# Side-chain swaps in a minibinder against an ABM domain-containing protein

Our target was an ABM domain-containing protein from the Parcubacteria group.

Target sequence: MIHKLAQFTVREGKLDSAESAIRAFVSAVKASEPDTVIYAAFKKPDGYSFVHIMSFRDEEAERRHRLSEHAKLFTSALYPLCVEPPSFVDLALIGSNTDSIV

Starting binder: SFAEWMEKILARLEELGTSPESKELVKKYKKAKKKYKGDQDAYDDFLWDMAPKVLYNLARAEEAQ

Computed backbone of the complex, before any changes:
């Protein structure tokens, strides 16, 4: 199981476009990535900063996610709207109240 | 393919990008293409890791037009 955190901040005036792209992407992940166990997109209280939490069954699941047509569409739509390049951090699971991400 | 898509973006960045970071990204890309010849998975991984900076810098270069 591979866990990741993505963080980014969207430029003023670009929120509607960014959130539309995020919603479309999460829907595509839900529809076409059965081995992406978690993809959760959150907005921070400032209204402009976002956190995406992801869990993939294995490295191959993560690769299918990264190399997908819907990931190309999403990164093309979103990354230009950010104040700086989005960041990604690997996470180690310490514990979960559910077995689905263990 | 993902690599072909990223290579088109990087070619555009080489054309338009004047910043030191844009030039460094293009240089890293050319080295990686040589380094990972015959290892498509390693090349895809490298390109994915650089994609946030590449797409961000291309967008900025296009805005400066």
């Amino acid at each position: 199981m591979i866990h990741k955190l993505a963080q980014f901040t969207v430029r003023e005036g670009k929120l509607d476009s960014a959130e539309s792209a995020i919603r479309a992407f999460v829907s595509a992940v839900k529809a076409s990535e059965p081995d992406t166990v978690i993809y959760a997109a959150f907005k921070k209280p400032d209204g402009y900063s976002f956190v995406h939490i992801m869990s993939f069954r294995d490295e191959e699941a993560e690769r299918r996610h990264r190399l997908s047509e819907h990931a190309k569409l999403f990164t093309s739509a979103l990354y230009p709207l950010c104040v700086e390049p989005p960041s990604f951090v690997d996470l180690a699971l310490i514990g979960s109240n559910t077995d689905s991400i263990v | 393919s993902f690599a072909e898509w990223m290579e088109k973006i990087l070619a555009r960045l080489e054309e338009l990008g004047t910043s030191p970071e844009s030039k460094e990204l293009v240089k890293k890309y050319k080295k990686a293409k040589k380094k990972y010849k015959g290892d498509q998975d390693a090349y895809d991984d490298f390109l994915w890791d650089m994609a946030p900076k590449v797409l961000y810098n291309l967008a900025r270069a296009e805005e400066a037009q």

Every structure and binding effect you will meet here was computed, and none was measured.

## W48F+P52H+L55I

We begin with W48F+P52H+L55I, which was predicted to be strongly deleterious. All three swaps lay in the binder's third helix, where Trp48 had rested against the target's Arg66 and Thr75, Pro52 against Tyr79, and Leu55 against Thr75 and Tyr79. The mutant could not be placed reliably on the target, and no single swap could be blamed.

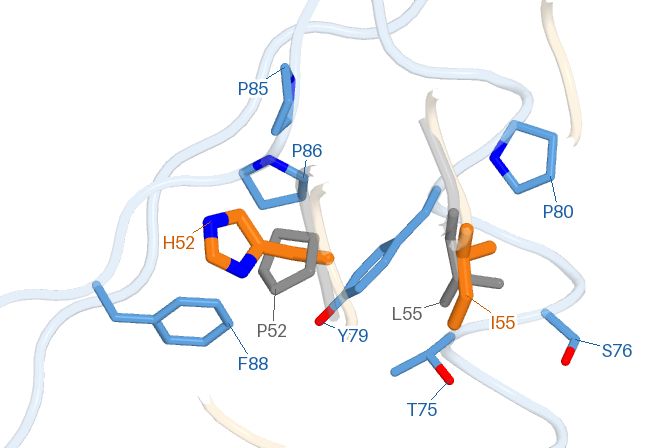
P52H and L55I near the target's Thr75, Tyr79 and Pro85, with old side chains gray, new ones orange and target residues blue. The close-ups each come from a single predicted structure, whose polar contacts are dashed; only those that persist from model to model count as bonds in the text.

## L55F

L55F was predicted to be roughly neutral. The ring kept leucine's contacts with the target's Thr75 and Tyr79 and also reached Ser76. Elsewhere, binder Trp5 and Pro52 gained contacts, but binder Tyr56 lost its hydrogen bond to the backbone of target Val83. Gains and loss may have cancelled, and the starting design remained the running best.

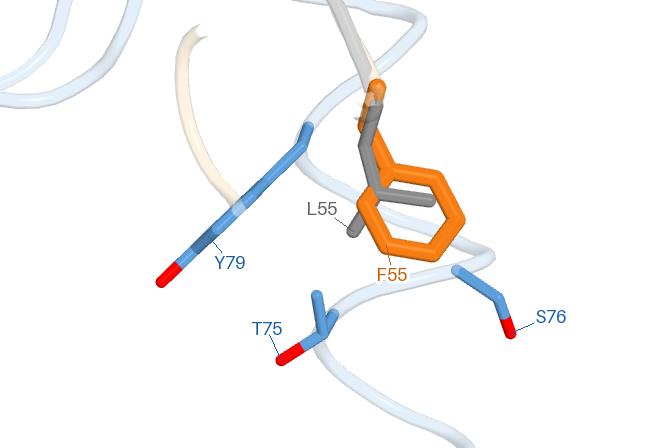
L55F with the target's Thr75, Ser76 and Tyr79.

## F2I

In the binder's first helix, F2I was expected to reduce affinity. Phe2 had lain against the target's Leu67 and Lys72, whereas isoleucine met Leu67 and Arg66. Both side chains are hydrophobic, so perhaps the flat ring simply fitted this surface better.

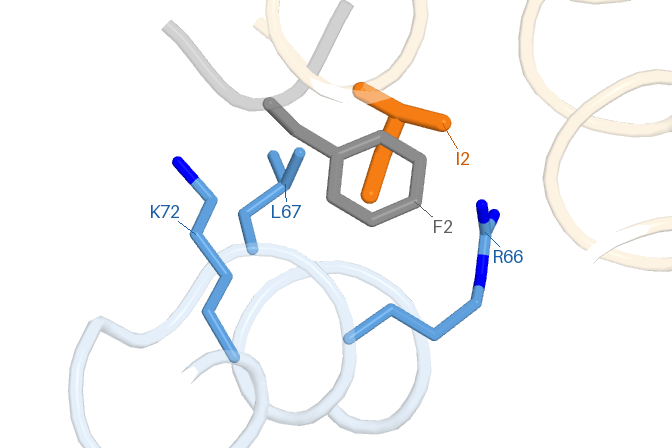
F2I with the target's Arg66, Leu67 and Lys72.

## E63M

For E63M, the expectation was a large drop in affinity. Glu63, near the end of the binder's third helix, had formed a salt bridge with Arg11 in a target loop. Uncharged methionine cannot do that, which may explain why no dependable complex emerged.

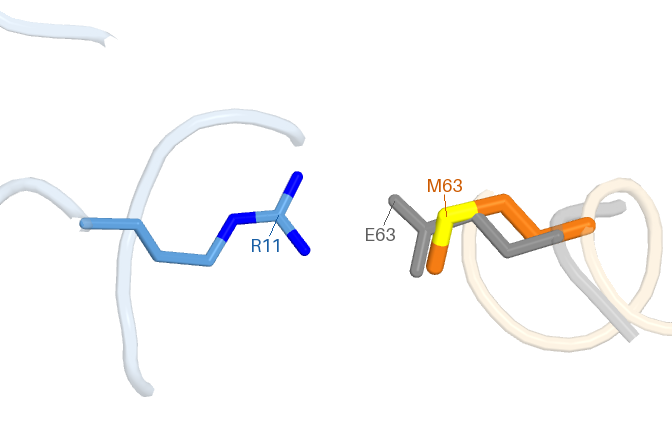
E63M with the target's Arg11.

## S1T+D45E

S1T+D45E was predicted to be highly deleterious. At the binder's tip, serine and threonine alike only grazed the target's Lys72. In the third helix, Asp45 had formed salt bridges with target Arg63 and Arg66, while the longer glutamate merely brushed Arg66. That loss was the likelier cause, though the swaps were not separated.

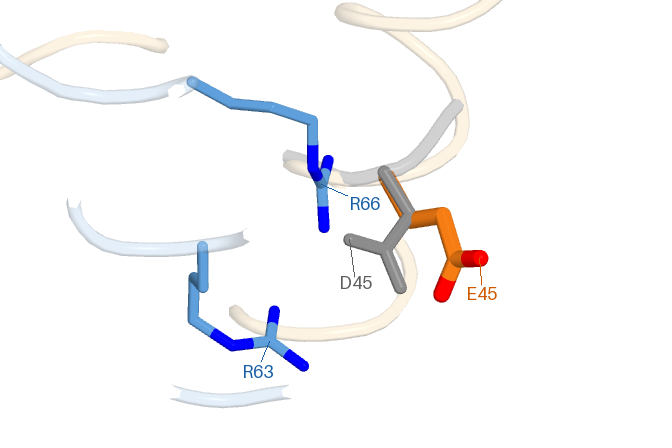
D45E with the target's Arg63 and Arg66.

## W5Y+D45W+L55W

A steep fall in affinity was expected from W5Y+D45W+L55W. The mutant altered the first-helix residue lying against target Lys72, removed the acid facing Arg63 and Arg66, and added bulk beside Thr75 and Tyr79. Its position on the target was uncertain, so lost charge and crowding were both only suspects.

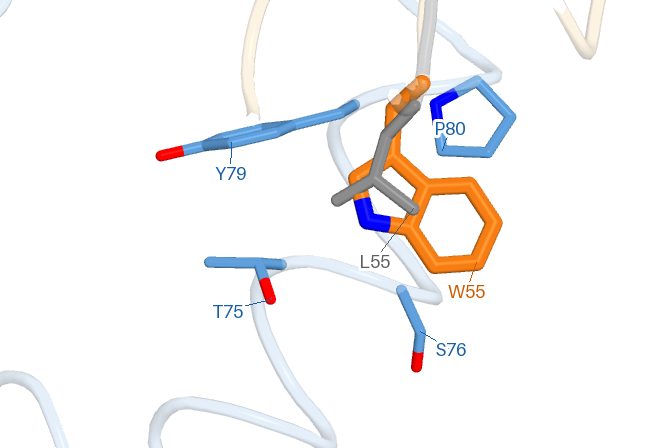
L55W with the target's Thr75, Ser76, Tyr79 and Pro80.

## E63Y

E63Y was predicted to be severely deleterious and gave no trustworthy binding geometry. Tyrosine can stack against arginine, but it lacks glutamate's charge. Taken with the methionine mutant, this suggested that the target's Arg11 needed an acidic partner.

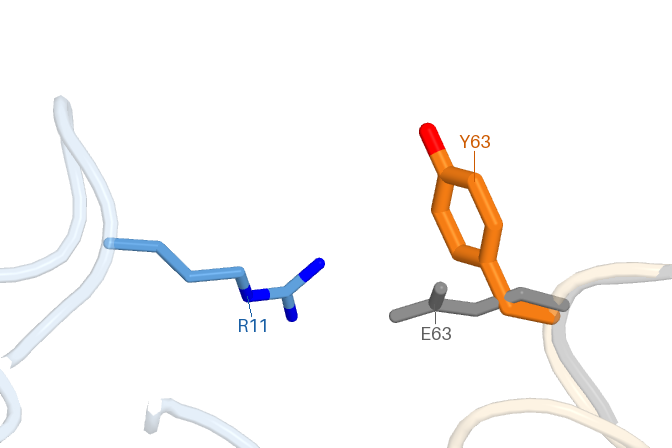
E63Y, laid onto the earlier design's pose, with the target's Arg11.

## Y56W

Y56W was expected to enhance affinity greatly. In the binder's third helix, Tyr56 had lain along the target loop at Val83, Glu84 and Pro85, hydrogen-bonding to the backbone of Val83. Tryptophan covered the same stretch, extended to Cys82 and bonded to that residue's backbone instead. Notice that the larger ring still offered a hydrogen-bond donor, a combination that probably suited this loop. The mutant became the running best.

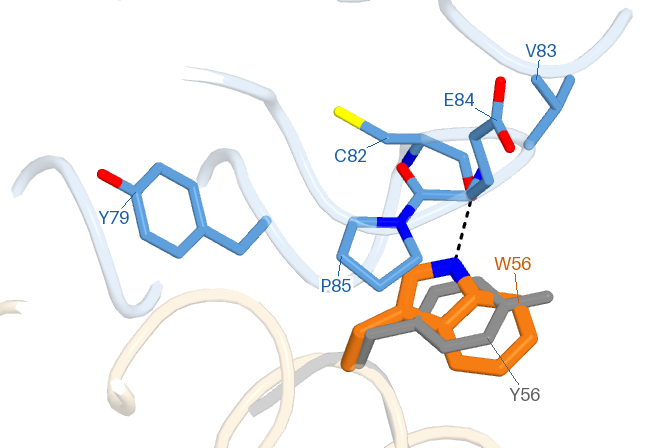
Y56W with the target's Tyr79 and Cys82 through Pro85.

## S1P+A51L

S1P+A51L was predicted to be beneficial. Proline, like serine, made only glancing contact with target Lys72. In the third helix, Ala51 had scarcely reached target Tyr79, whereas leucine settled against Thr75, and binder Asp41 regained its salt bridge with target Arg63. The added hydrophobic contact plausibly helped, although it was not tested alone. Both swaps entered the running best.

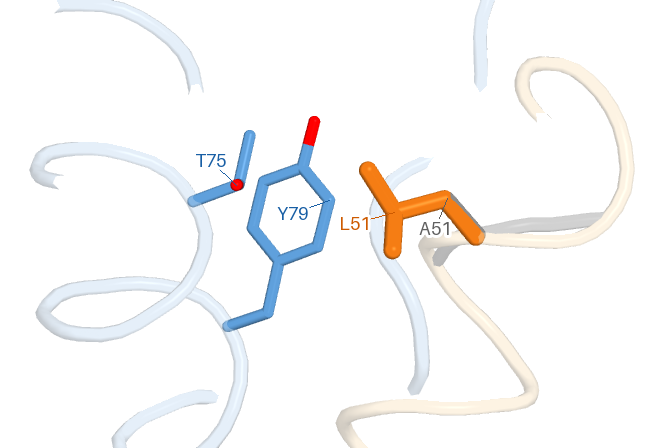
A51L with the target's Thr75 and Tyr79.

## D41W+P52F+W56F

The prediction for D41W+P52F+W56F was strongly deleterious. These third-helix swaps removed an acid paired with target Arg63, enlarged the residue against Tyr79, and took away the donor for the Cys82 backbone. With no credible complex to inspect, their effects could not be disentangled.

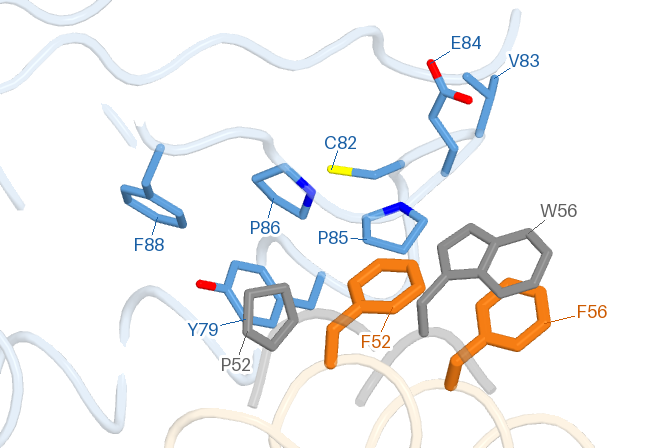
P52F and W56F with the target's Tyr79, Cys82 through Pro86, and Phe88.

## P1S+Q40E+W48A

P1S+Q40E+W48A was expected to enhance affinity. The restored Ser1 still only skimmed target Lys72, and binder position 40, in the third helix, made no lasting target contact before or after. Ala48 kept tryptophan's contact with target Arg66 and added a hydrogen bond to it through its own backbone. Arg66 also changed salt-bridge partners, from binder Asp45 to Asp49.

Removing the big ring may have let the arginine approach the helix, but the three swaps shared the credit. All were carried into the running best.

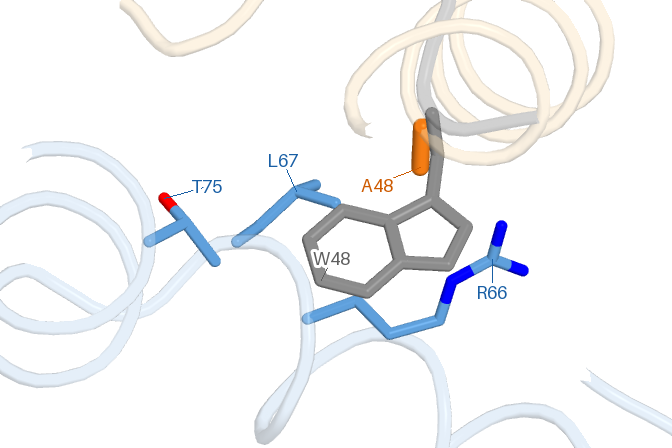
W48A with the target's Arg66, Leu67 and Thr75.

## D49E

Despite keeping the charge, D49E was predicted to be deleterious. Asp49, in the binder's third helix, had paired with target Arg66, but glutamate found no stable partner. Arg66 returned to binder Asp45 and lost its hydrogen bond to the Ala48 backbone. The arrangement apparently depended on aspartate's shorter reach.

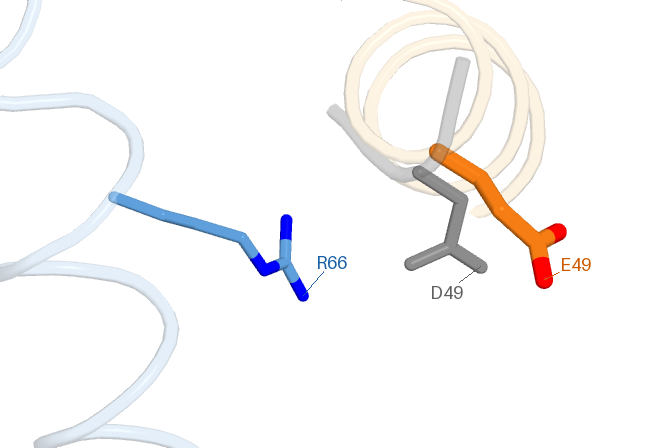
D49E with the target's Arg66.

## F2H+D49N+L51Q

Affinity was expected to fall sharply with F2H+D49N+L51Q. His2 stayed against target Leu67, and Gln51 traded hydrophobic contact with Thr75 for a hydrogen bond. Neutral Asn49, however, lost hold of target Arg66, which again moved to binder Asp45 and left the Ala48 backbone. Binder Asp44 also parted from Leu67. The echo of D49E pointed to position 49, without clearing the other swaps.

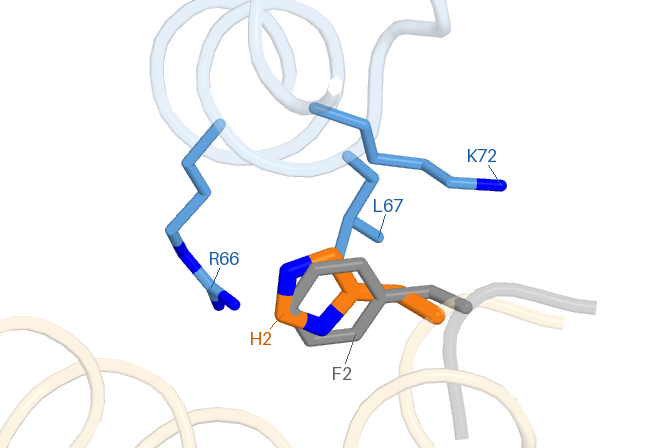
F2H with the target's Arg66, Leu67 and Lys72.

## D41W+L55V

D41W+L55V was predicted to be markedly deleterious. Trp41 spread across the target's Glu59, Glu60 and Arg63 but could not keep the salt bridge, although binder Asp44 formed one with Arg63. The smaller Val55 touched target Tyr79 and Pro80 but left Thr75, and the bond between binder Ala48 and target Arg66 disappeared. The new contacts seemingly did not make up for the old.

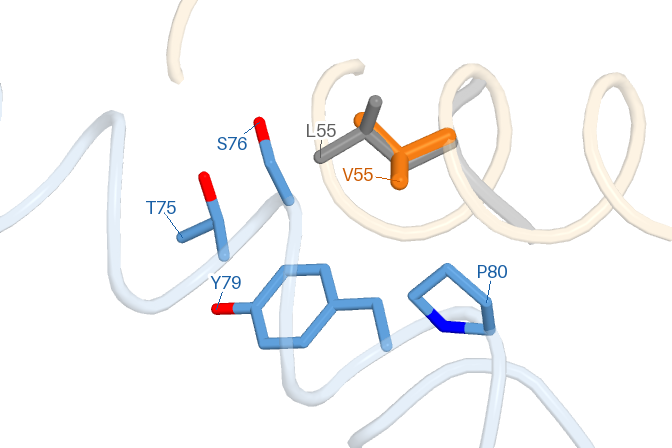
L55V with the target's Thr75, Ser76, Tyr79 and Pro80.

## F2L+D44V+A59Y

With F2L+D44V+A59Y, we saw another large expected reduction in affinity. Binder Phe2 and Asp44 had both touched target Leu67, while Ala59, late in the third helix, had sat against Pro80. Tyrosine may have been too large there, but the mutant's placement was too doubtful to tell.

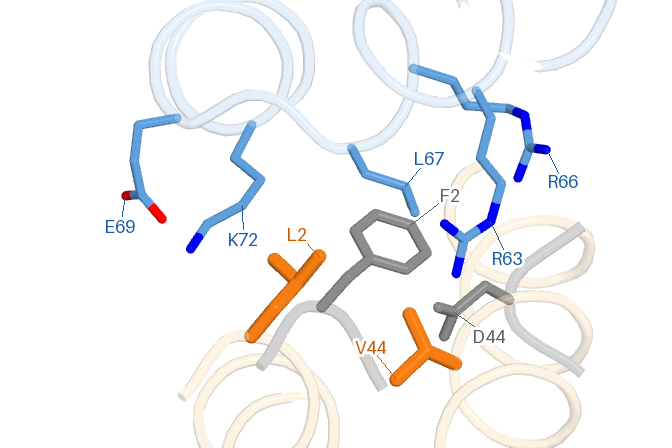
F2L and D44V near the target's Arg63, Arg66, Leu67 and Lys72.

## W5Y+D41E+W56G

W5Y+D41E+W56G was predicted to be very deleterious, and no convincing complex formed in the model. The swaps shrank the ring at target Lys72, lengthened the acid at Arg63 and removed the side chain covering Cys82 through Pro85. Glycine also tends to destabilize helices, making it a plausible but unproven culprit.

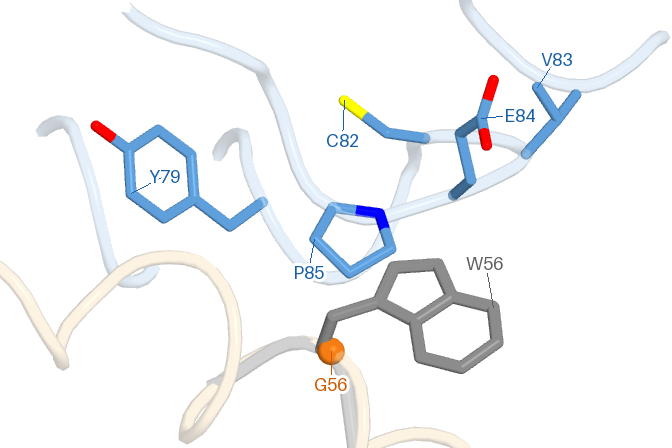
W56G, laid onto the earlier design's pose, with the target's Tyr79 and Cys82 through Pro85.

## F2L+D45Y

F2L+D45Y was expected to reduce affinity substantially. Leu2 kept the contact with target Leu67, while Tyr45 gave up the salt bridge with Arg63 and leaned on Arg66. Binder Asp44 left Leu67 to pair with Arg63, Asp41 lost its close packing with Arg63, and Ala48 lost its bond to Arg66. The ring had probably disturbed the network around these arginines, though F2L may have contributed.

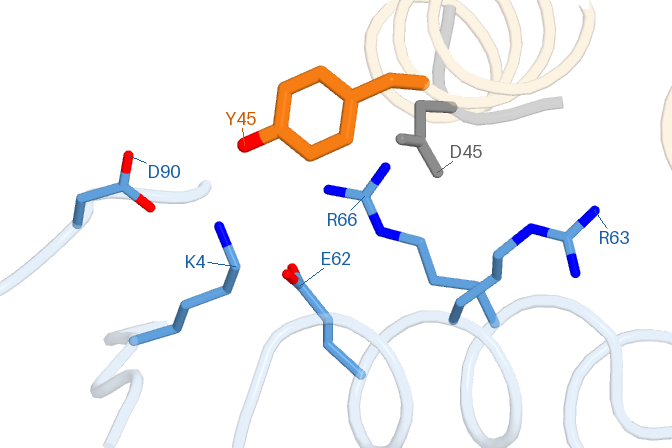
D45Y near the target's Glu62, Arg63 and Arg66.

## D41N+A48G+W56M

D41N+A48G+W56M was predicted to be strongly deleterious. The mutant neutralized an acid facing target Arg63, put flexible glycine beside Arg66, and replaced the ring that bonded to Cys82. Any of these could have mattered, and the model offered no secure placement to decide among them.

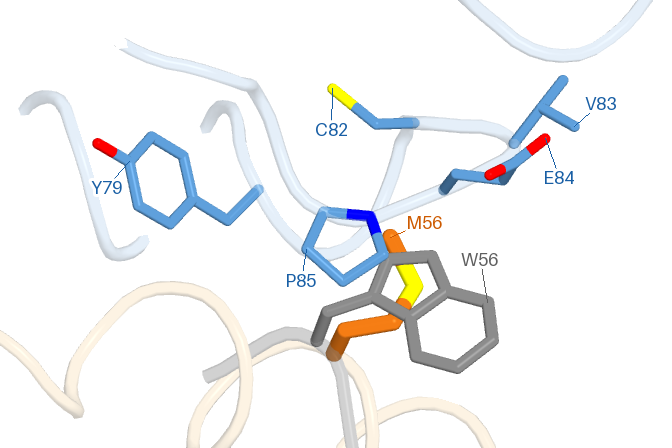
W56M with the target's Tyr79 and Cys82 through Pro85.

## The final design

The best design overall came from the P1S+Q40E+W48A step and differed from the start by Q40E+W48A+A51L+Y56W. Its interface was modelled with confidence, and it was expected to have much higher affinity than the starting binder.

Final binder: SFAEWMEKILARLEELGTSPESKELVKKYKKAKKKYKGDEDAYDDFLADMLPKVLWNLARAEEAQ

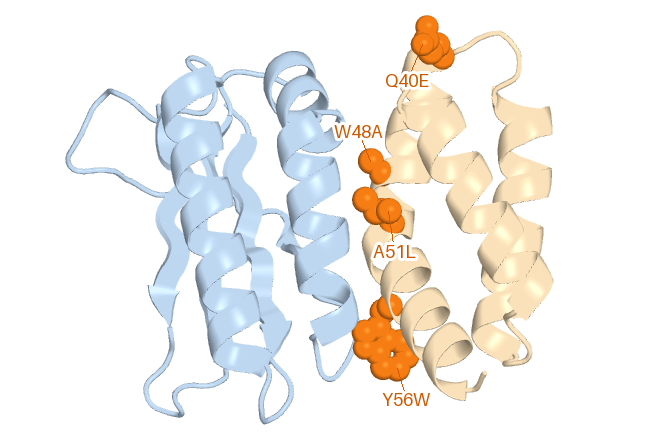
The whole final complex, with the target pale blue, the binder pale orange and the side chains that differ from the start as orange spheres.

## What this target wants from a binder

So what should you take away? First, the predictions favored acids opposite the target's arginines: binder Asp41 and Asp45 at Arg63, Asp49 at Arg66, and Glu63 at Arg11. Single swaps supported the charge at position 63 and the short side chain at position 49. A small Ala48 accompanied the favored arrangement around Arg66.

Second, they favored tryptophan at binder position 56, covering the target's Cys82 through Pro85 and hydrogen-bonding to that loop's backbone. This was the clearest gain from a single swap.

Third, they favored nonpolar contacts along the target's helical surface. Binder Leu51, Pro52, Leu55 and Ala59 covered Thr75, Tyr79 and Pro80, with phenylalanine tolerated at position 55. From the first helix, the rings of Phe2 and Trp5 met target Leu67 and Lys72.

The predictions argued against neutralizing or lengthening those acids, putting isoleucine at position 2, or giving up the hydrogen-bonding ring at position 56. For positions 41, 45 and 56, that warning rested on mutants with several swaps, so hold it more loosely.